# A minibinder against an alphaproteobacterial histidine kinase

The binder covers a largely hydrophobic sheet on a histidine kinase from Alphaproteobacteria, along with the polar loops at its edges and the neighboring helices. The minibinder has 90 residues, and its second and third helices lie against the sheet.

Target sequence: MIFVANASGAITYVSPEWSTFTGQPPSEAAEHGWFRCVHPDDYEPAVTFLRRVRNQQSEYSLRLRLRRADGSYAWVMIGAVPSYGPPDRTFLGYLGSLTEISPSGSEPMTAYGTMAHFIPPPSNATTPPGTPLEAVADYLLMAHGLIEQDGAKEMLPVLRHALTMAGVLLARHSTSSDPSDRFH

Starting binder: MKLSMEDVREQMKSEVSLYREISSKLSEKELEALIQRAQRTFLRMATDFLEQAYGSPDYEEIYQKILEIADEFIRDVREIQKAHRKRHSS

Modelled complex:
Amino acid sequence: MIFVANASGAITYVSPEWSTFTGQPPSEAAEHGWFRCVHPDDYEPAVTFLRRVRNQQSEYSLRLRLRRADGSYAWVMIGAVPSYGPPDRTFLGYLGSLTEISPSGSEPMTAYGTMAHFIPPPSNATTPPGTPLEAVADYLLMAHGLIEQDGAKEMLPVLRHALTMAGVLLARHSTSSDPSDRFH
Amino acid sequence: MKLSMEDVREQMKSEVSLYREISSKLSEKELEALIQRAQRTFLRMATDFLEQAYGSPDYEEIYQKILEIADEFIRDVREIQKAHRKRHSS
Repeated sequence: MIFVANASGAITYVSPEWSTFTGQPPSEAAEHGWFRCVHPDDYEPAVTFLRRVRNQQSEYSLRLRLRRADGSYAWVMIGAVPSYGPPDRTFLGYLGSLTEISPSGSEPMTAYGTMAHFIPPPSNATTPPGTPLEAVADYLLMAHGLIEQDGAKEMLPVLRHALTMAGVLLARHSTSSDPSDRFH
Repeated sequence: MKLSMEDVREQMKSEVSLYREISSKLSEKELEALIQRAQRTFLRMATDFLEQAYGSPDYEEIYQKILEIADEFIRDVREIQKAHRKRHSS
């Protein structure tokens, strides 16, 4: 499901599925009412994390438990990106998604948030938006980093070929060959 | 390059088709992880598109269309996950 938050962090829109999932009407989720659906043990970590996110205006991921309409709890992953508008890329708030996730079978799942799991564009307001080719290269580099960390190394020959082609095409368009490598 | 609302919708449908095709080769956790990345990519593209459209006379219409496309995408992805769970629940 999708949500929108304004610059103060207040919810201004949620998908209709919110009410089906939580039993909470969209009008009650508005502002900060959705926090009433957060598991008590996850509430303080979530509030603390979201305050940091708002101060930094960064993309984020947040994993926590939400109470369903039947009173049971479900693990969810929230992912959100900052929205900007003129003049001078004024911060407007967040556009986000919320997806139910399966608990790990082997390890206890805990609430946590991160701003480092995604490699966003530099937050410098003078940095131009990336091209589609640059975005493709960024996703390929992220996939390469994950393969090096967690295995699946049989993918490396195919991925290296794709990265090589991306590098050639970027150089042909006079794009710098030293983009966001520094923010692994 | 300028993206239209139809371009955005077609890209999302193309990604859903890809996830449907490869879902049988992935575990539930792998499919879930891939889908979370896809949602983030959509959100980045949507916010960039809305920033470029800001102040246009049809901005509100564009905004509502983006929300509709997002809701469609999430429903389609949920159906893929449900089908995957049924195939692997034995």

All structures and outcomes here are computed from predicted interfaces, and none is measured. Each variant is built on the current lead, initially the starting binder, and compared with it.

## Polar contacts and the third helix

The first variant pairs R40L with D58N. On helix 2, binder R40 forms a salt bridge with target E59, hydrogen-bonds to S61 and the Y60 backbone, and rests on G79; binder loop residue D58 has no steady contact. The variant is predicted to preserve affinity and is not carried forward. L40 keeps only G79 and N58 stays free, suggesting that arginine's polar bonds bring little net gain.

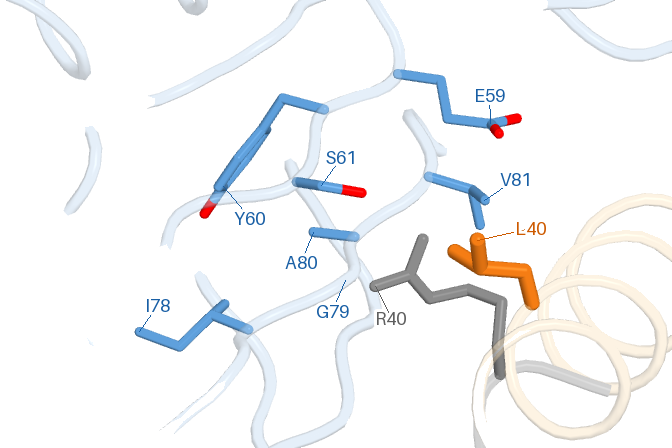
R40L near target E59, Y60, S61 and G79, with the old side chain gray, the new one orange and target residues blue. Here and below, any dashes link polar atoms that lie close in one sampled model; a bond that most other predictions lack is treated as absent in the text.

Next come R37I and D71L. Binder R37, on helix 2, has no steady partner, while D71, on helix 3, hydrogen-bonds to target Y13 and S15 near the like-charged E17. With both in place, the modeled binder appears to match the current lead, which stays. I37 meets target D138, and L71 meets I2 and S15. Relief of repulsion may offset the lost hydrogen bonds.

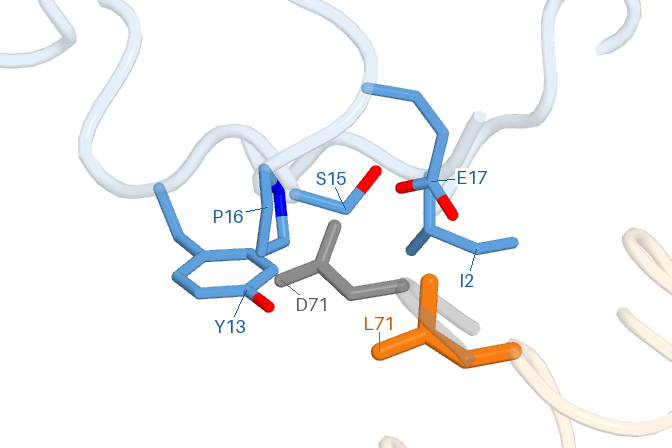
D71L near target I2, Y13, S15 and E17.

A70Y and R85Q both alter helix 3, where A70 sits against target I2 and R85 grazes target S102. Modeling suggests that the pair greatly loosens binding. The binder can no longer be placed reliably. Tyrosine may be too large for alanine's space, though neither mutation is tested alone.

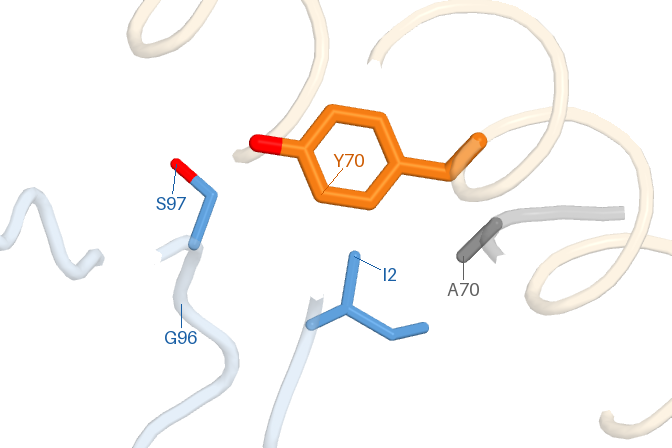
A70Y near target I2, G96 and S97.

## The center of the sheet

L43A shortens a helix 2 side chain that lies across target V81, L95 and G96. When it goes into the binder, predicted affinity falls sharply. A43 reaches only V81, probably leaving the hydrophobic patch poorly covered.

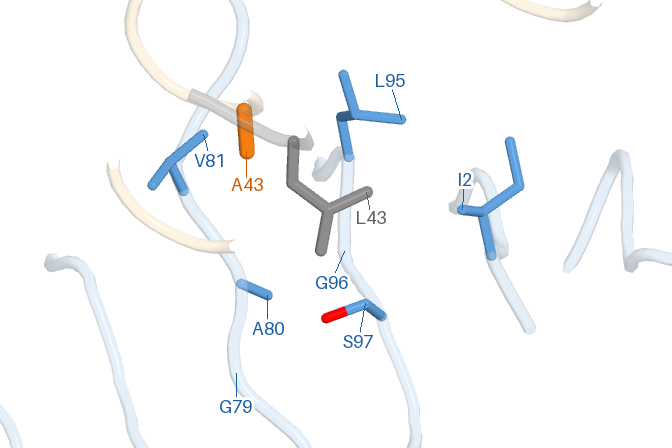
L43A near target V81, L95 and G96.

L43F enlarges the same side chain, alongside E32N on helix 2, where E32 touches target I101 and hydrogen-bonds to the S102 backbone. Introduce both and the result is a predicted decline in binding. N32 loses those contacts, while F43 keeps leucine's partners and adds target I2 and S97. Binder Q39 also loses target T99, and binder T47 loses V81. The ring may crowd its neighbors, but E32N could also be responsible.

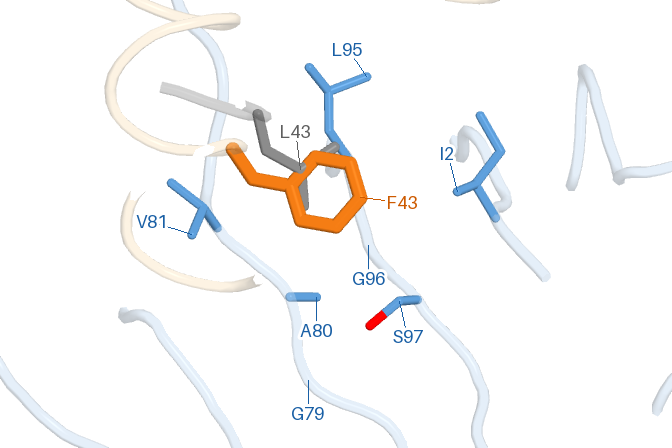
L43F near target I2, V81, L95, G96 and S97.

L43I replaces the leucine over target V81, L95 and G96 with its isomer. This variant is computed to lower affinity. I43 retains those partners and adds S97, so its contacts do not explain the decline. Branching closer to the backbone may fit this surface less well.

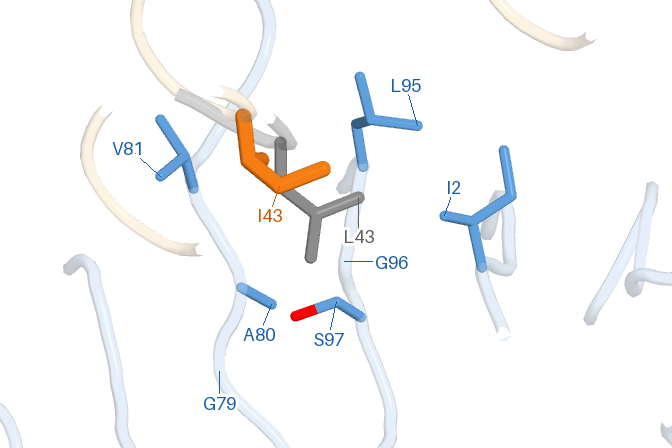
L43I near target V81, L95, G96 and S97.

## Along the second helix

R40L alone removes the arginine that engages target E59, Y60, S61 and G79. With it in place, the binder is predicted to match the current lead, which is retained. L40 again touches only G79, and binder R37 gains a salt bridge to target E134. That bridge may compensate, or arginine's bonds may barely repay the cost of shedding water.

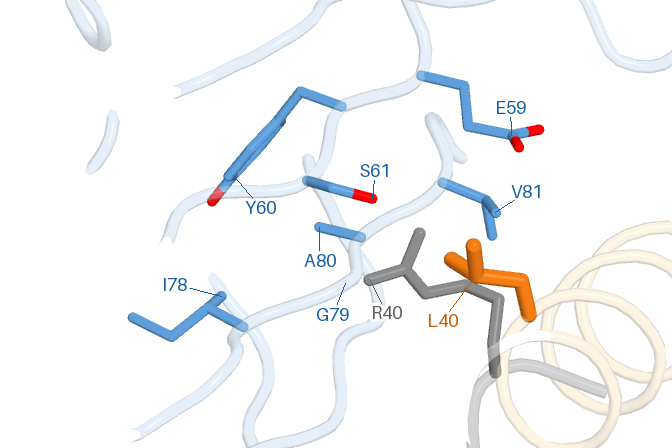
R40L near target E59, Y60, S61 and G79.

E51F replaces a glutamate that leans on target Y84 and forms a salt bridge with R89. The modeled complex suggests unchanged binding, and the mutation is set aside. F51 lies along target Y84, G85, P86 and R89, plausibly trading the charge pair for broader surface contact.

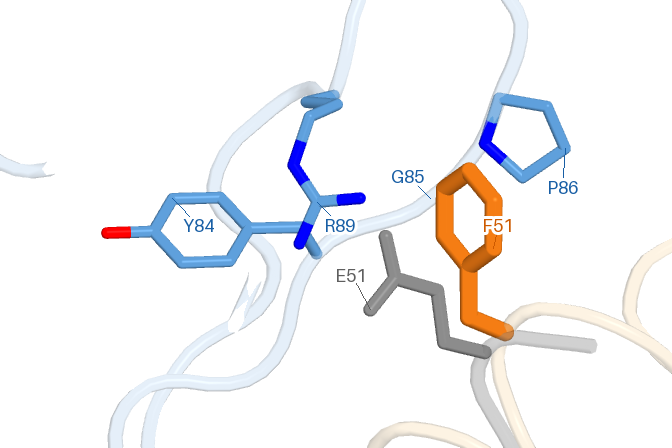
E51F near target Y84, G85, P86 and R89.

R40Y puts an aromatic ring where arginine meets target E59, Y60, S61 and G79. When it enters the binder, expected affinity drops steeply. No dependable bound arrangement emerges. Since leucine is tolerated here, the rigid ring's bulk is a likelier cause than the lost charge.

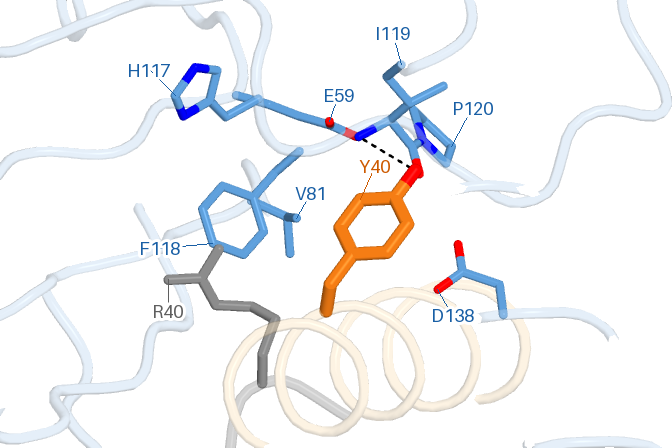
R40Y near target E59, V81, F118 and D138.

T47V swaps a hydroxyl for a methyl on a residue touching target V81, S83 and L95. Introduce it and predicted binding improves, making this variant the current lead. V47 has the same partners. It likely suits the mostly nonpolar patch because it keeps threonine's shape without burying a polar group.

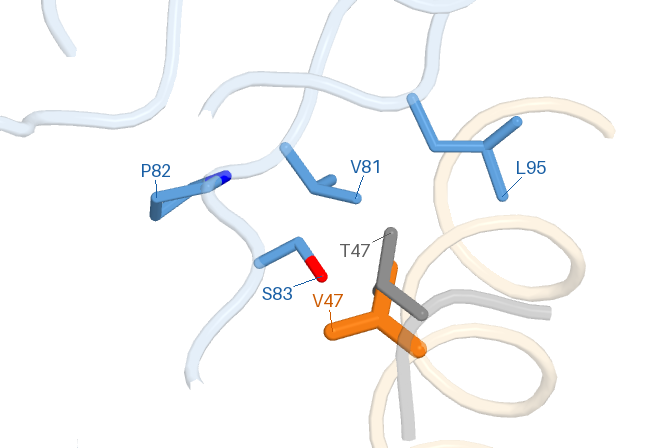
T47V near target V81, S83 and L95.

## The sheet and its flanking helices and loops

On the T47V background, E10S accompanies L43K. Binder E10, on helix 1, has no lasting contact, and L43 covers target V81, L95 and G96. The variant is predicted to lower affinity greatly. S10 stays free, while K43 keeps leucine's partners and hydrogen-bonds to target S97. Binder R40 and E15 lose hydrogen bonds to the target. Burying lysine's charge is the likely cost, although it is not isolated.

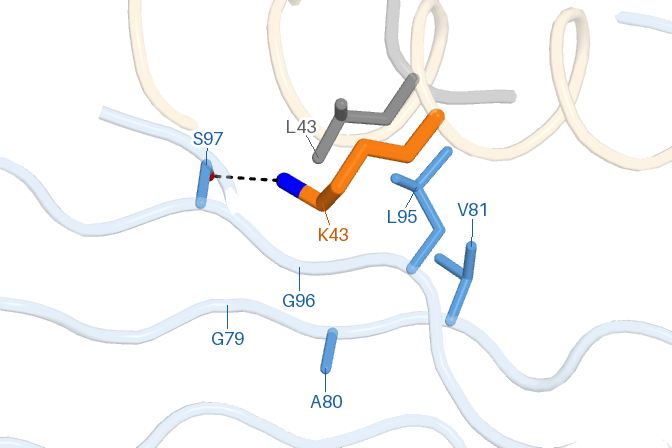
L43K near target V81, L95, G96 and S97.

D7S and L18F change helix 1, where D7 has no regular partner and L18 rests against target H144 and R160. With both in place, the modeled binder appears level with the current lead, so neither is kept. F18 touches target R160 and L163, and binder L3 reaches Q149, but binder E15 and E21 lose their bonds to H144 and R160, respectively. Gains and losses may cancel.

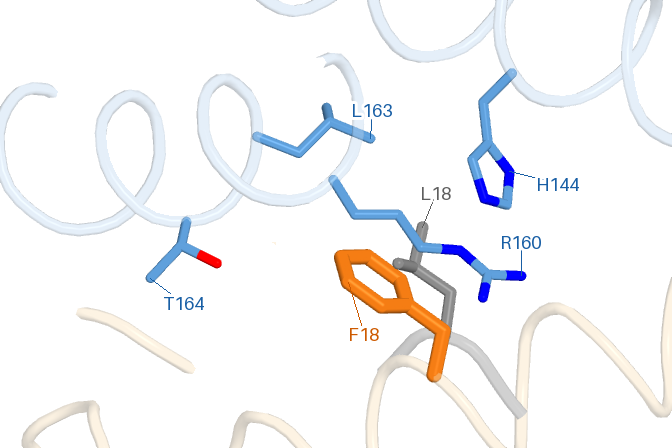
L18F near target H144, R160 and L163.

K29E and Q36H sit on helix 2. Binder K29 hydrogen-bonds to the target S102 backbone and touches S104, while Q36 lies against target M77. The modeled complex suggests that the pair tightens binding, and both join T47V in the current lead. E29 only brushes target S104 and A171, whereas H36 keeps M77 and adds a hydrogen bond to S61. Binder I22 also gains contact with target L163. The histidine bond is a plausible cause, but the credit belongs to the pair.

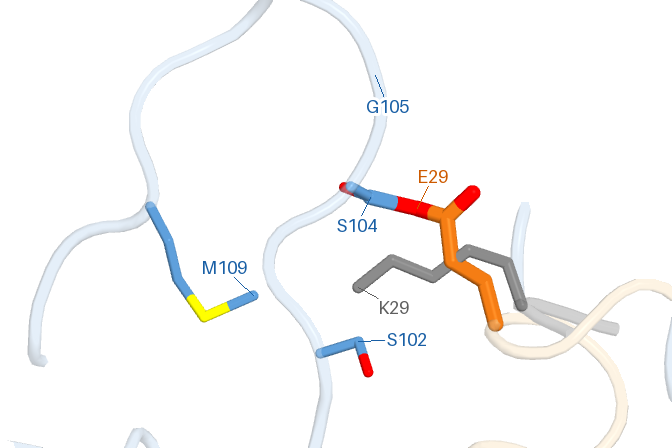
K29E near target S102 and S104.

L34S and L43R follow on helix 2. Binder L34 skims target L163, G167 and L170, and L43 covers V81, L95 and G96. When both go in, computed affinity falls a long way, with no reliable placement of the binder. A large charged group probably suits the hydrophobic patch poorly, though losing L34 might also disturb the binder's fold.

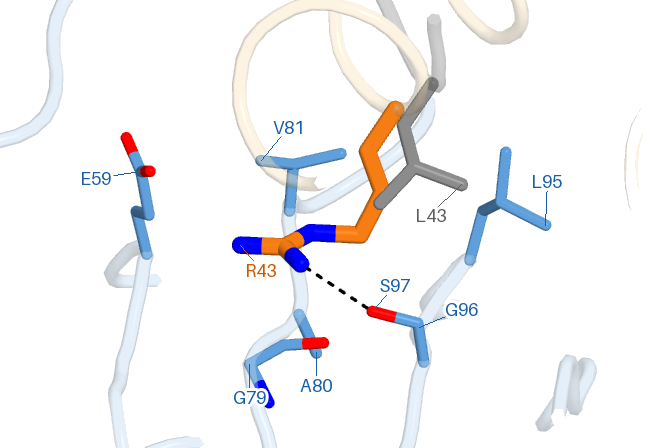
L43R near target V81, L95 and G96.

## The periphery

E6K reverses a charge on helix 1, at a residue with no steady target contact. Introduce it and predicted binding does not shift, so the current lead stands. K6 finds no partner either, which probably explains the indifference.

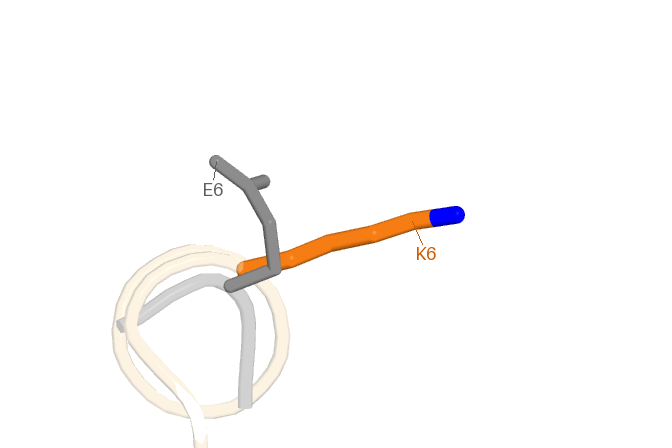
E6K, with no target residue close enough to be drawn.

E51L removes the glutamate that touches target Y84 and pairs with R89. This variant is predicted to lower affinity. L51 contacts only target G85. It seems to give up the salt bridge without the broad coverage that phenylalanine offers.

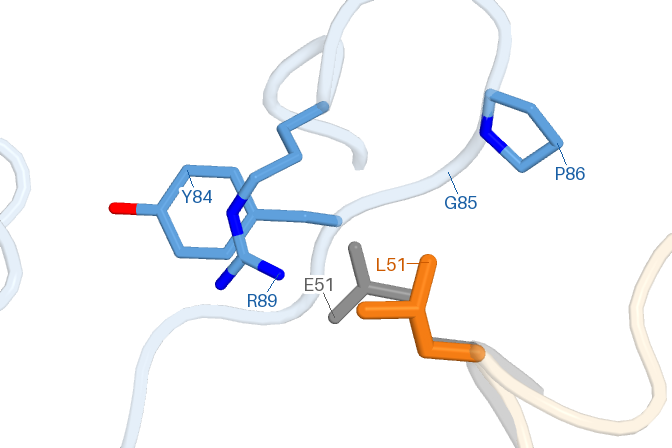
E51L near target Y84, G85 and R89.

E51D shortens that same partner of target Y84 and R89, together with Y63F on helix 3, where Y63 lightly contacts target V4. With both in place, the binder is expected to match the current lead, and neither is adopted. D51 loses the salt bridge but hydrogen-bonds to target S83 and the Y84 backbone, while F63 settles against V4. These contacts may make up for the lost charge pair.

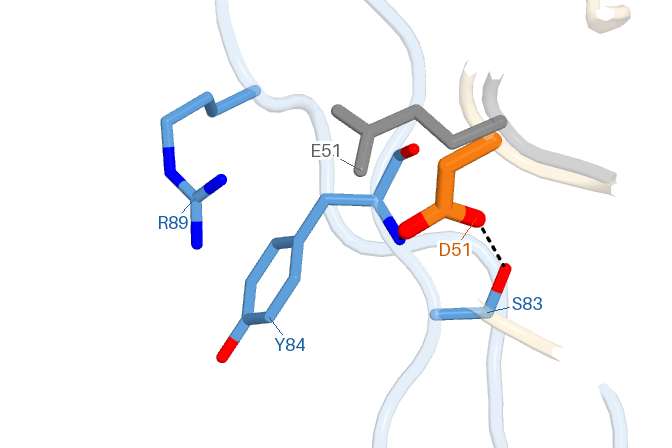
E51D near target S83, Y84 and R89.

## The whole interface

The best design overall carries K29E, Q36H and T47V. Its interface is confidently modeled, and it is predicted to bind better than the starting binder.

Final binder: MKLSMEDVREQMKSEVSLYREISSKLSEEELEALIHRAQRTFLRMAVDFLEQAYGSPDYEEIYQKILEIADEFIRDVREIQKAHRKRHSS

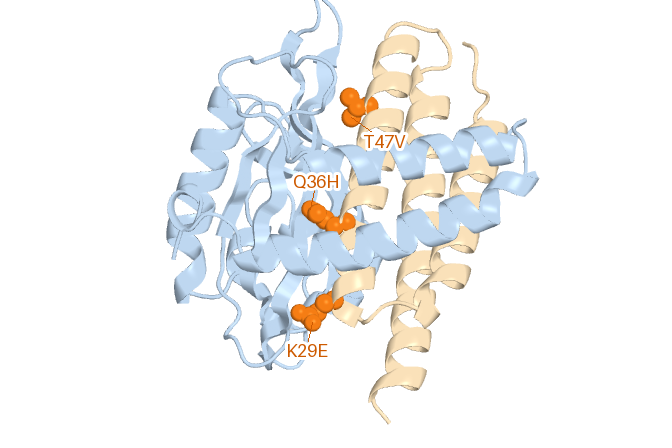
The final complex, with the target pale blue, the binder pale orange and the side chains of K29E, Q36H and T47V as orange spheres.

The predictions favor well-fitted aliphatic side chains over target V81 and L95: leucine at binder position 43 and valine at 47. Every variant replacing L43 fares worse, whether the substitute is smaller, differently branched, aromatic or charged, although only alanine and isoleucine are tested alone. Histidine at 36, against target M77 and S61, is favored in combination with glutamate at 29.

The edges allow more choice. Binder position 40 accepts arginine or leucine. Position 51 accepts glutamate, phenylalanine or, alongside Y63F, aspartate, all of which keep contact with target Y84. The predictions argue against positive charge at 43, tyrosine at 40, leucine at 51 and, more tentatively, a bulky residue at 70 facing target I2.